Engineer: The binder covers a largely helical, partly hydrophobic surface of a bacterial ribose-phosphate diphosphokinase, along with some neighbouring loops.

The target sequence is: MEGKVTVLSPDAGGVKRAERYARHLDASVAFIYKRRDPVAHNESAALSMAGKVKDRHVLIVDDMIDTAGTVCNAAEMVREFGAKSVRITATHGIFSEPSLDRIKNAPVEEVIVTNTLPVASDIAALDKVKVLSIAPILAETLSAIFMDSSVSEIFLGENA

The starting design, a 64-residue minibinder, is: MFLFEFLESLKGKSKEEVKKEFVKFLEEIDFENVEPEVIEFLKKKGYSDEKIRRILEEFYELLQ

The two are predicted to dock like this:
């Protein structure tokens, strides 16, 4: 993947998580936040973005994907701001309705989750959805705890 | 607990500390969903069926 990478949090509460991802990827950080208008009292105040996404490969990170509204809205915003590519990742994939239709229509190259929870077959069948297994990490951890393997082996051959 | 938080929590830890963090991480996952794949990876590491059974028995005792 050529070009600079930006890790984006879809809200201000997730910025520290985005920073951790960015550190591992040698990437920049961005996030979406609600801008408050001190004169107006409406809840329709515009979403704003901090950080650079134009001409970047953007990785949207969250802890879970449920109905996918937040992450798909973030993907649309990032694409409108000129991102070169957009991917979504989360640890847990819950995928409640209407996530299937939202993900199908989202302007993203990939949606990446793990198998910490069961992923419905209609979601997993989408070409843009990748389900990564945590089994290697679990196996290495079990080996480190209950066998003579060292804890350092948990980190050896993984791309998790 | 999220995956990156789990992995970072293991750095520099003793086996007992890793055990505690692992139990916390397992509260967020459906281990039975991934157990067959975990077993396959343990076989790939070279463990016999008997060693794997012992690991899982000790693991489930830890979770009770």
């Amino acid at each position: 993947m050529e070009g600079k990478v930006t890790v984006l949090s879809p809200d201000a509460g997730g910025v520290k998580r985005a920073e951790r991802y960015a550190r591992h990827l040698d990437a920049s950080v961005a996030f979406i936040y609600k801008r408050r208008d001190p004169v107006a009292h409406n809840e329709s105040a515009a979403l704003s973005m901090a950080g650079k996404v134009k001409d970047r490969h953007v990785l949207i990170v969250d802890d879970m994907i449920d109905t996918a509204g937040t992450v798909c809205n973030a993907a649309e915003m990032v694409r409108e701001f000129g991102a070169k590519s957009v991917r979504i990742t989360a640890t847990h994939g819950i995928f409640s309705e209407p996530s299937l239709d939202r993900i199908k229509n989202a302007p993203v190259e990939e949606v990446i989750v793990t198998n910490t929870l069961p992923v419905a077959s209609d979601i997993a069948a989408l070409d843009k959805v990748k389900v990564l297994s945590i089994a290697p990490i679990l196996a290495e951890t079990l080996s480190a705890i209950f066998m003579d393997s060292s804890v350092s082996e948990i980190f050896l051959g993984e791309n998790a | 607990m999220f995956l990156f938080e789990f992995l970072e929590s293991l750095k520099g830890k003793s086996k007992e500390e890793v055990k505690k963090e692992f139990v916390k991480f397992l509260e967020e996952i459906d281990f039975e969903n991934v157990e067959p794949e975990v077993i396959e990876f343990l076989k790939k590491k070279g463990y016999s069926d008997e060693k794997i059974r012992r690991i899982l028995e000790e693991f489930y005792e830890l979770l009770q």

Analyst: Every structure and binding outcome here is computed, not measured.

Engineer: The first step makes the replacements F4L and V18Y. Is binding tighter or looser?

Analyst: Looser, by prediction. In binder helix 1, Leu4 keeps target Tyr21 and adds His24. In helix 2, Tyr18 trades target Val151 for Ile154. Either losing a ring at 4 or adding a bulky one at 18 could be responsible.

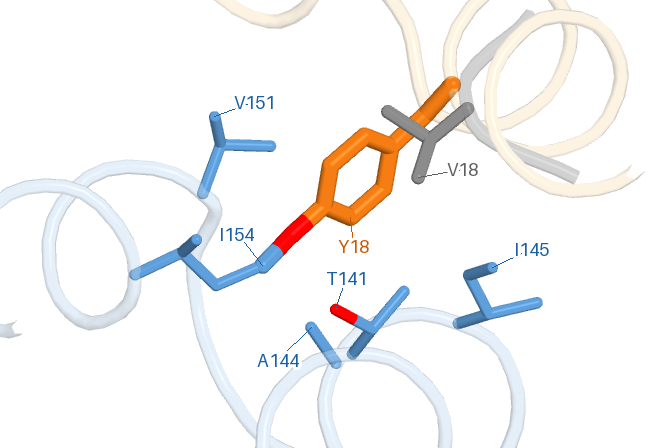
V18Y is shown with the old side chain gray, the new one orange, and target residues including Ile145, Val151 and Ile154 blue. Only one of the repeated predictions is pictured each time, with dashes for its possible hydrogen bonds; a bond that most other predictions lack is treated as absent in the text.

Engineer: Do E37T and Y47F make a better binder?

Analyst: No, a poorer one is predicted. Thr37 in helix 3 loses the hydrogen bond to target Ser133. Loop residue Phe47 still packs but, lacking a hydroxyl, cannot bond to target Ser143 and Ser149. Those polar links probably matter.

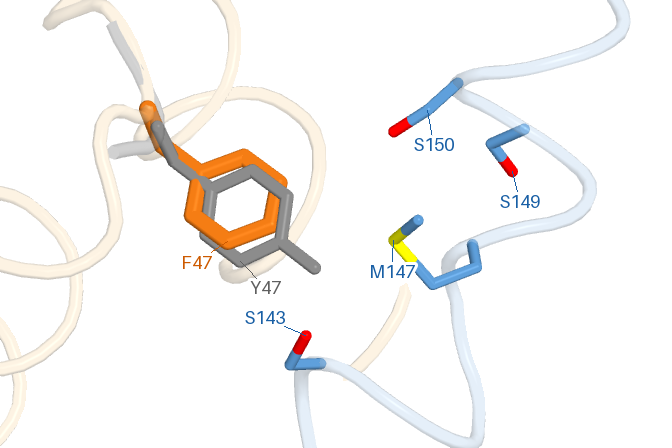
Y47F is shown beside target Ser143, Met147 and Ser149.

Engineer: With V18M, F41E and K45L, does the binder hold on as well?

Analyst: Yes, and even better in the model, so this becomes the best design so far. Met18 lies against target Ala144 and Ile145. In helix 3, Glu41 keeps target Ala135 and Pro136, while Leu45 gives up salt bridges to target Glu140 and Glu153 and reaches Ala139. Added nonpolar packing may outweigh the lost charge pairs, though no replacement is isolated.

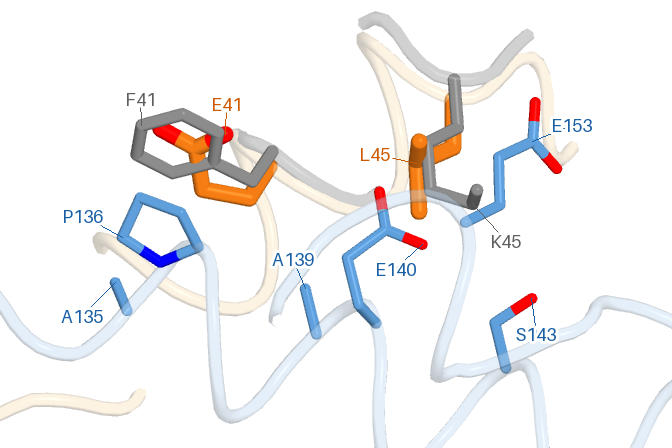
K45L and F41E are shown with target Ala135, Pro136, Ala139 and Glu140.

Engineer: Following L7Y, F22H, K51M and L62S on that new base, how does binding compare?

Analyst: It is predicted to be far worse. Binder Phe22 spans target Leu138, Thr141, Leu142 and Ile145, whereas the more polar His22 keeps only Thr141. Tyr7 loses target Ile137 and Phe155, Met51 shifts from target Met147 to Phe155, and Ser62 makes no lasting contact. Thinner hydrophobic coverage is a likely cause.

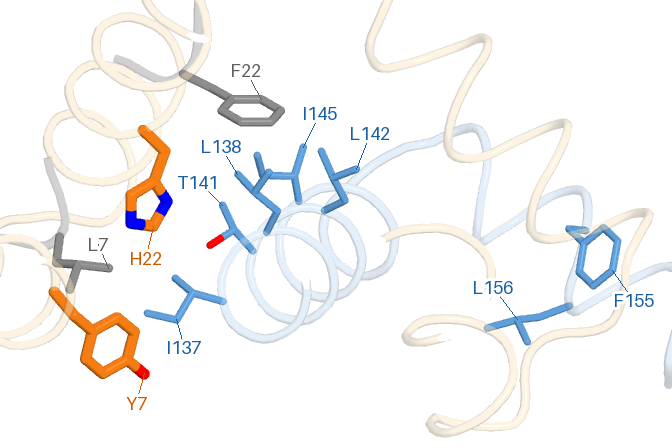
F22H and L7Y are shown with target Ile137, Leu138, Thr141 and Ile145.

Engineer: Do L3I, F25H, L45F and K51Y tighten or loosen binding?

Analyst: They loosen it in the model. Ile3 loses target Ile134 and a backbone hydrogen bond to Thr91, perhaps because it branches closer to the backbone. His25 gives up a light touch on target Leu138. Phe45 adds target Ser143 and Tyr51 keeps Met147, apparently without compensating.

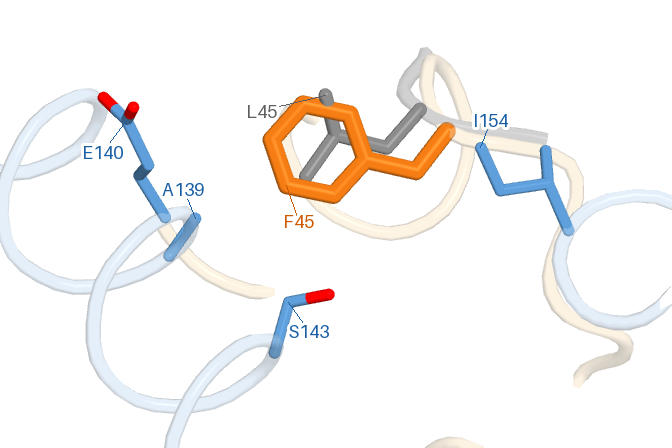
L45F is shown beside target Ala139, Glu140 and Ser143.

Engineer: Is the version with F6W, K11R, L42I and Y47F a better binder?

Analyst: No, it is computed to be poorer. Trp6 gains packing against target Leu138 and Thr141, Ile42 keeps target Ala139, and Arg11 has no stable partner. Phe47 again forfeits the bond to target Ser143, which suggests that the tyrosine hydroxyl is useful.

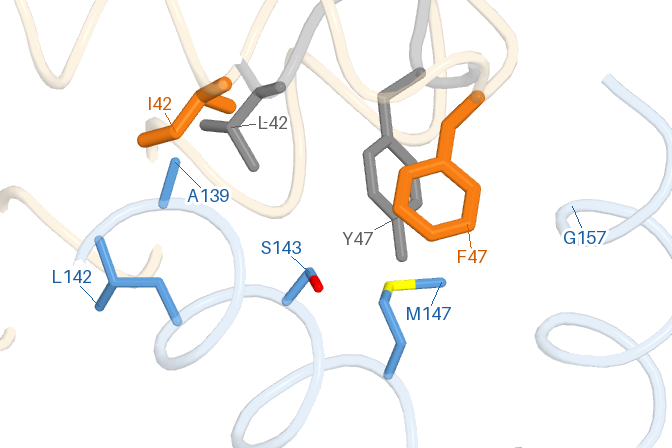
Y47F and L42I are shown near target Ala139, Ser143 and Met147, with the old binder laid onto the new pose.

Engineer: Does the binder hold on as well with K15L and F22M?

Analyst: No, its predicted hold is far weaker. Both sit in helix 2. Leu15 cannot supply lysine's salt bridge to target Asp148 or its hydrogen bond to the Met147 backbone. Met22 stays nonpolar but loses target Leu138. The two effects cannot be separated here.

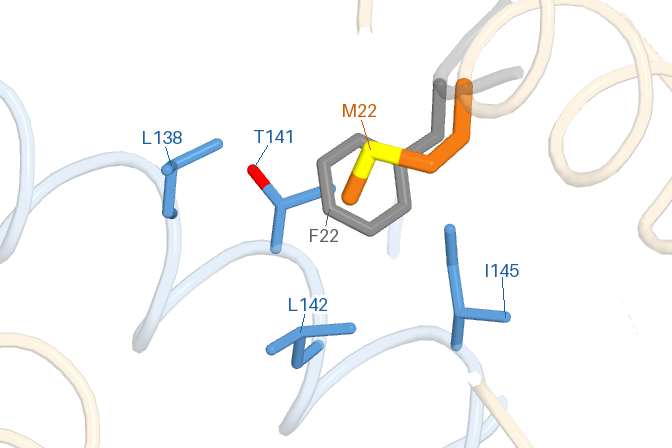
F22M is shown with target Leu138, Thr141, Leu142 and Ile145.

Engineer: Is binding tighter or looser with M1F, E5D, I29N and F31W?

Analyst: Far looser, by prediction. Phe1 settles against target Ile112 and Leu132, while binder Phe2 leaves target Arg17, Val61 and Asp62. The shorter Asp5 pairs with target Arg20 but no longer Arg17. Asn29 and Trp31 keep their partners, so a displaced binder N-terminus may be the trouble.

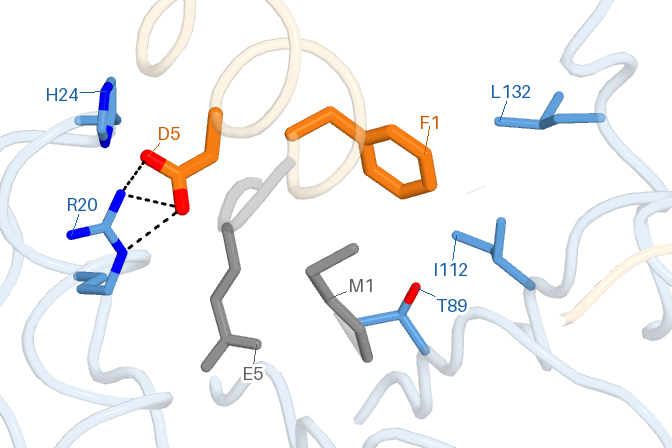
M1F and E5D are shown near target Arg20, Ile112 and Leu132, with the old binder laid onto the new pose.

Engineer: Do K11E, E28N and I29V give a better binder?

Analyst: No, the predictions are on par, and these are not kept. Asn28 still bonds to target His92, now through the backbone, and Val29 stays against target Thr116. Binder position 11 scarcely engages the target either way, which may explain why reversing its charge is tolerated.

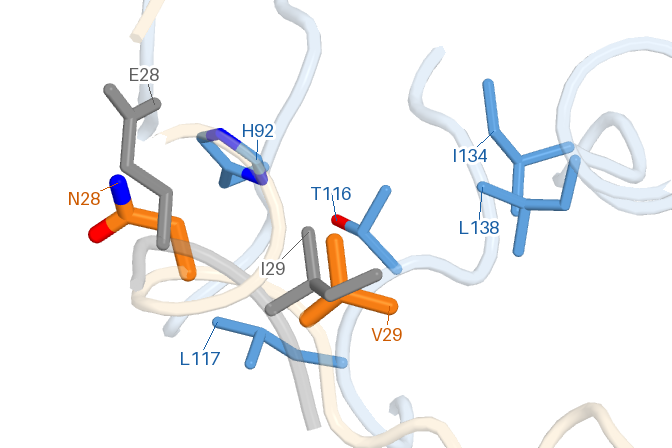
E28N and I29V are shown with target His92, Thr116 and Ile134.

Engineer: With L7Q, E28G and Y47N, does it hold on as well?

Analyst: No, less well in the model. Polar Gln7 keeps target Ile137 but loses Phe155, Gly28 drops the bond to target His92, and Asn47 only grazes target Ser143 and Met147. Asparagine seems too short to stand in for tyrosine.

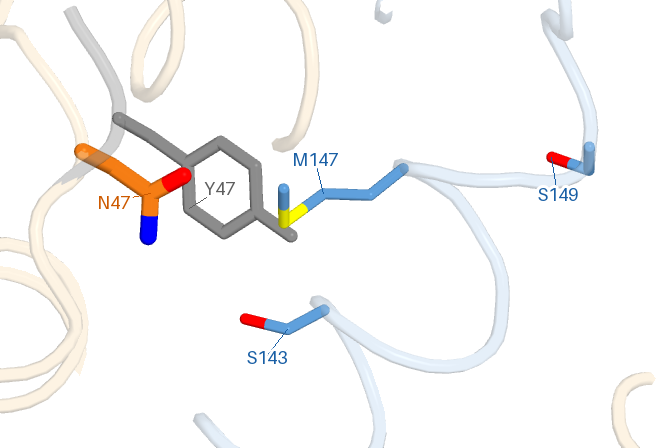
Y47N is shown beside target Ser143, Met147 and Ser149.

Engineer: Following L7S, E37R, V38S and E41L, how does binding compare?

Analyst: It is predicted to be far worse. The binder cannot be placed reliably, so its new contacts are unknown. Plausibly, the serines remove nonpolar packing around target Ile137, Ala135 and Leu138, and Arg37 disrupts the hydrogen bonds to target Asn115 and Ser133.

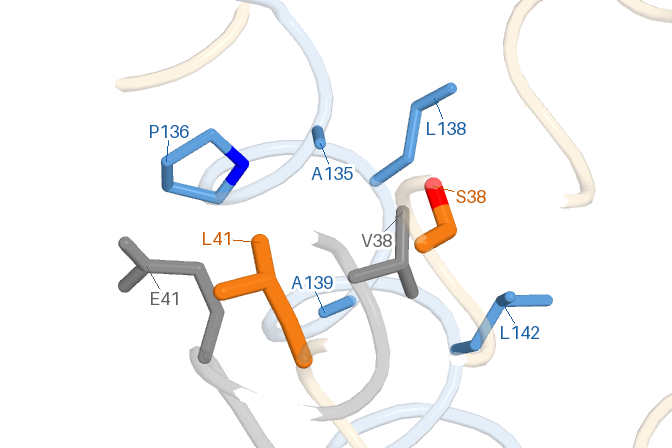
V38S and E41L are shown with target Ala135, Pro136, Leu138 and Ala139.

Engineer: Is the variant with I29V and F59L tighter or looser?

Analyst: Tighter, by prediction, and it becomes the best design so far. Loop residue Val29 keeps target Thr116 and adds Ile134. In helix 4, Leu59 keeps target Leu142 but releases Phe146. Smaller hydrophobic side chains may seat better, though I29V also appears in an earlier neutral step and cannot take sole credit.

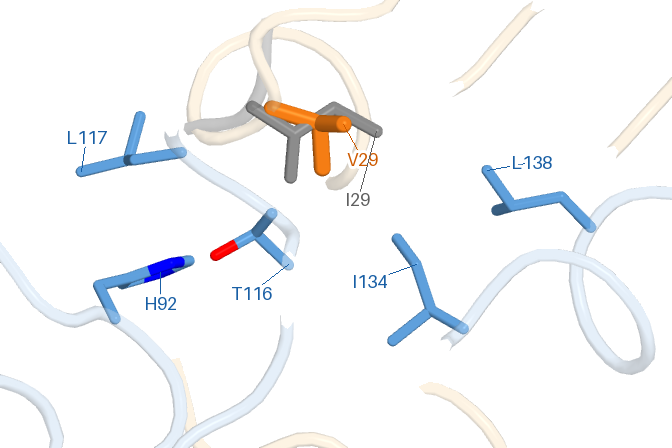
I29V is shown with target Thr116, Leu117 and Ile134.

Engineer: Built on that, do K13R, F25L, D30N and L42A make a better binder?

Analyst: No, a far poorer one is expected. Leu25 and Ala42 now only brush target Leu138 and Ala139, so shrinking them probably leaves gaps. Asn30 keeps the backbone bond to target Thr116 but loses Leu117 and Pro118. Binder position 13 has no regular partner before or after.

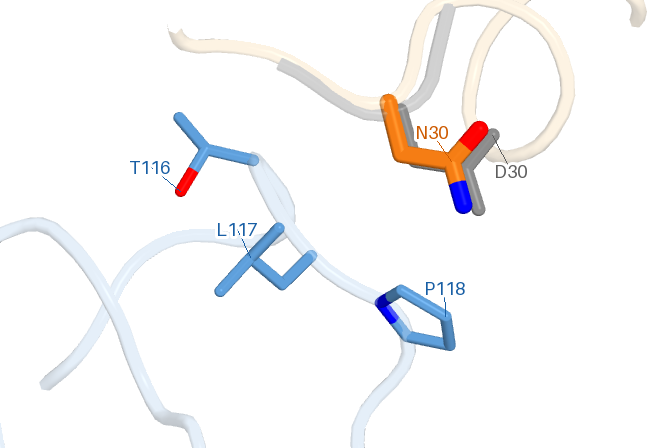
D30N is shown beside target Thr116, Leu117 and Pro118.

Engineer: Does it hold on as well with F2M and E28L?

Analyst: Yes, just as well in the model, though neither is carried forward. Met2 retains phenylalanine's target partners except Val61. Leu28 loses the hydrogen bond to target His92, suggesting that this bond is dispensable.

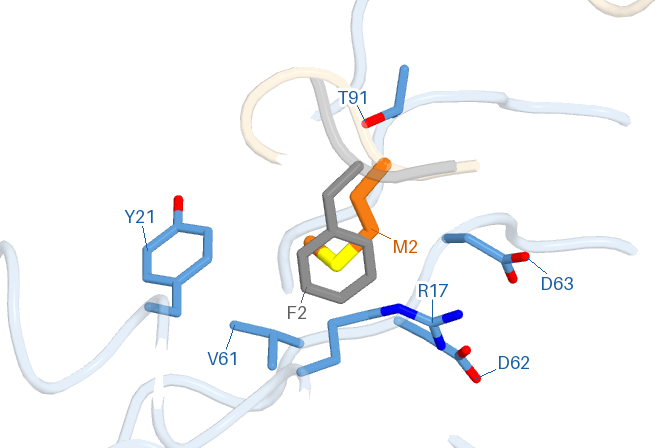
F2M is shown with target Arg17, Tyr21, Val61 and Asp63.

Engineer: Following D30V and N33D, how does it compare?

Analyst: Predicted binding is comparable, so the best design so far stands. Val30 loses target Leu117 but keeps Pro118, which Asp33 now only skims. The bond from binder position 30 to target Thr116 joins two backbones, which probably explains why it survives different side chains.

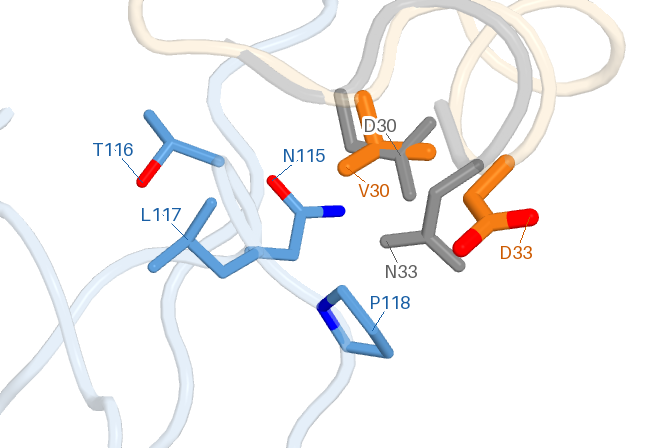
D30V and N33D are shown with target Asn115, Thr116 and Pro118.

Engineer: Do F4L and E41P tighten or loosen binding?

Analyst: They loosen it greatly in the model. Leu4 leaves target Arg20 and Tyr21 for His24, and binder Leu3 loses its backbone bond to target Thr91. Pro41 shifts from target Ala135 and Pro136 to Ala139. Lacking an amide hydrogen, proline may also distort helix 3.

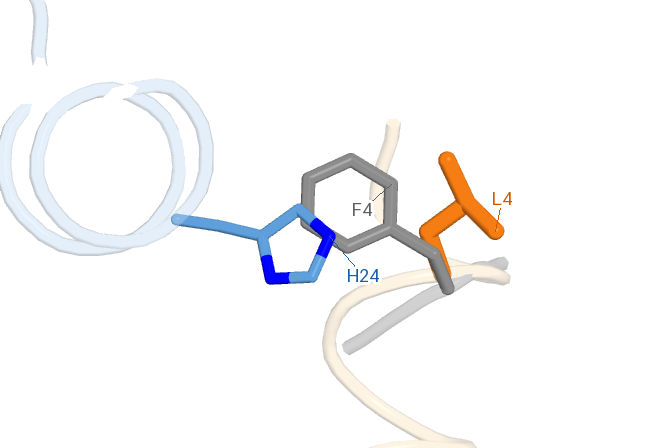
F4L is shown near target His24, with the old binder laid onto the new pose.

Engineer: Is the version with K11M, F22I, E28N and L42K a better binder?

Analyst: No, it is predicted to be far poorer, with no trustworthy pose to explain why. One possibility is that Lys42 puts a charge where leucine covers target Ala139. Beta-branched Ile22 may also fit helix 2 poorly.

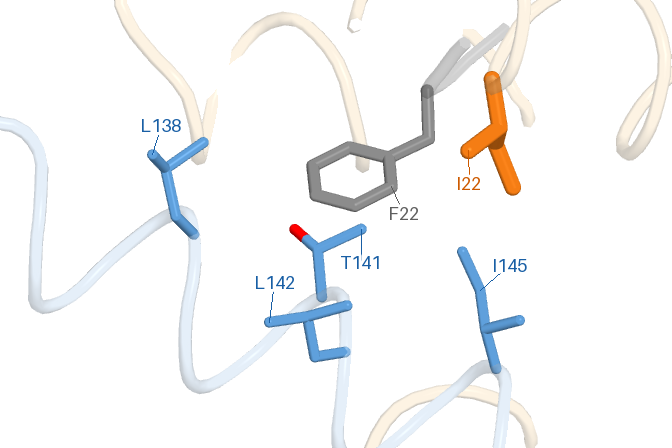
F22I is shown near target Leu138, Thr141, Leu142 and Ile145, with the variant laid onto the earlier design's pose.

Engineer: With F2D, L7I, F22L and E58N, does it hold on as well?

Analyst: Yes, and even better by prediction, so these are kept. Asp2 forms salt bridges with target Arg17 and Arg20, which phenylalanine cannot do. Ile7 keeps target Ile137, and Asn58 keeps target Phe146. Leu22 retains target Thr141 and Ile145 but loses Leu138 and Leu142, so those losses alone cannot explain the earlier setbacks involving position 22. The new charge pairing may drive the gain, but it is not isolated.

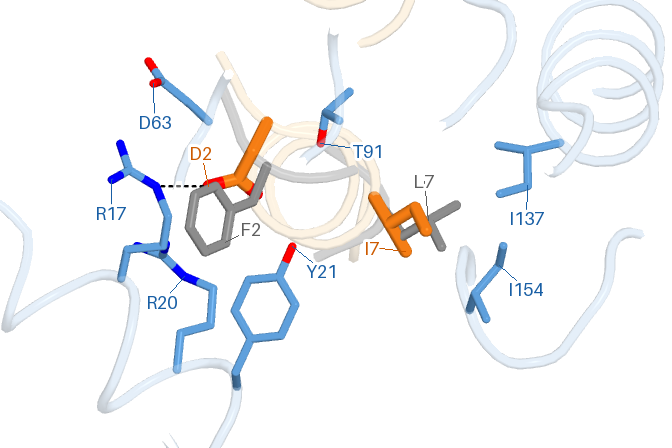
F2D and L7I are shown with target Arg17, Arg20, Asp63 and Ile137.

Engineer: Which design is best overall?

Analyst: That one, carrying F2D, L7I, V18M, F22L, I29V, F41E, K45L, E58N and F59L. It is predicted to bind far better than the start, with a confidently modelled interface.

Its sequence is: MDLFEFIESLKGKSKEEMKKELVKFLEEVDFENVEPEVIEELKKLGYSDEKIRRILENLYELLQ

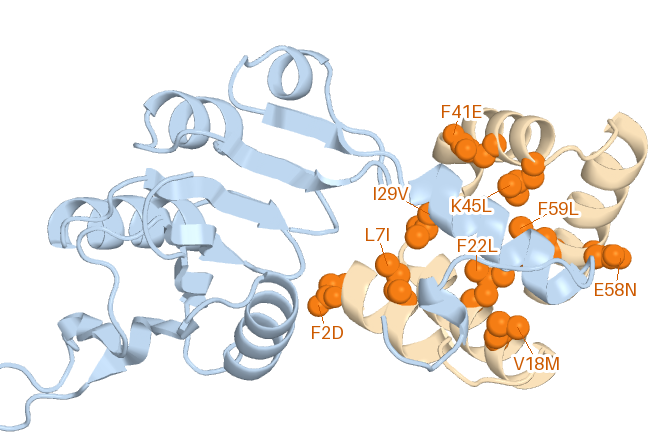
The final complex is shown with the target pale blue, the binder pale orange, and side chains that differ from the start as orange spheres.

Engineer: What does this target want from a binder?

Analyst: The predictions favor nonpolar coverage of the target helix from Ile134 to Phe146, supplied by binder Leu3, Ile7, Met18, Leu22, Phe25, Val29, Val38, Leu42, Leu45, Ile55 and Leu59. Fit seems to matter more than size, since leucine serves at 22 and 59, while rings appear preferable at 25 and at 4, opposite target Tyr21.

Around that core, they favor matched polar partners: acidic binder Asp2 by target Arg17 and Arg20, basic Lys15 by target Asp148, Glu37 by target Asn115 and Ser133, and the Tyr47 hydroxyl by target Ser143. Binder positions 28, 30 and 33 look more tolerant.

They disfavor polar side chains at binder positions 7, 22, 25 and 38, a small or charged residue at 42, and proline at 41. Because every step combines replacements, each of these preferences remains an inference.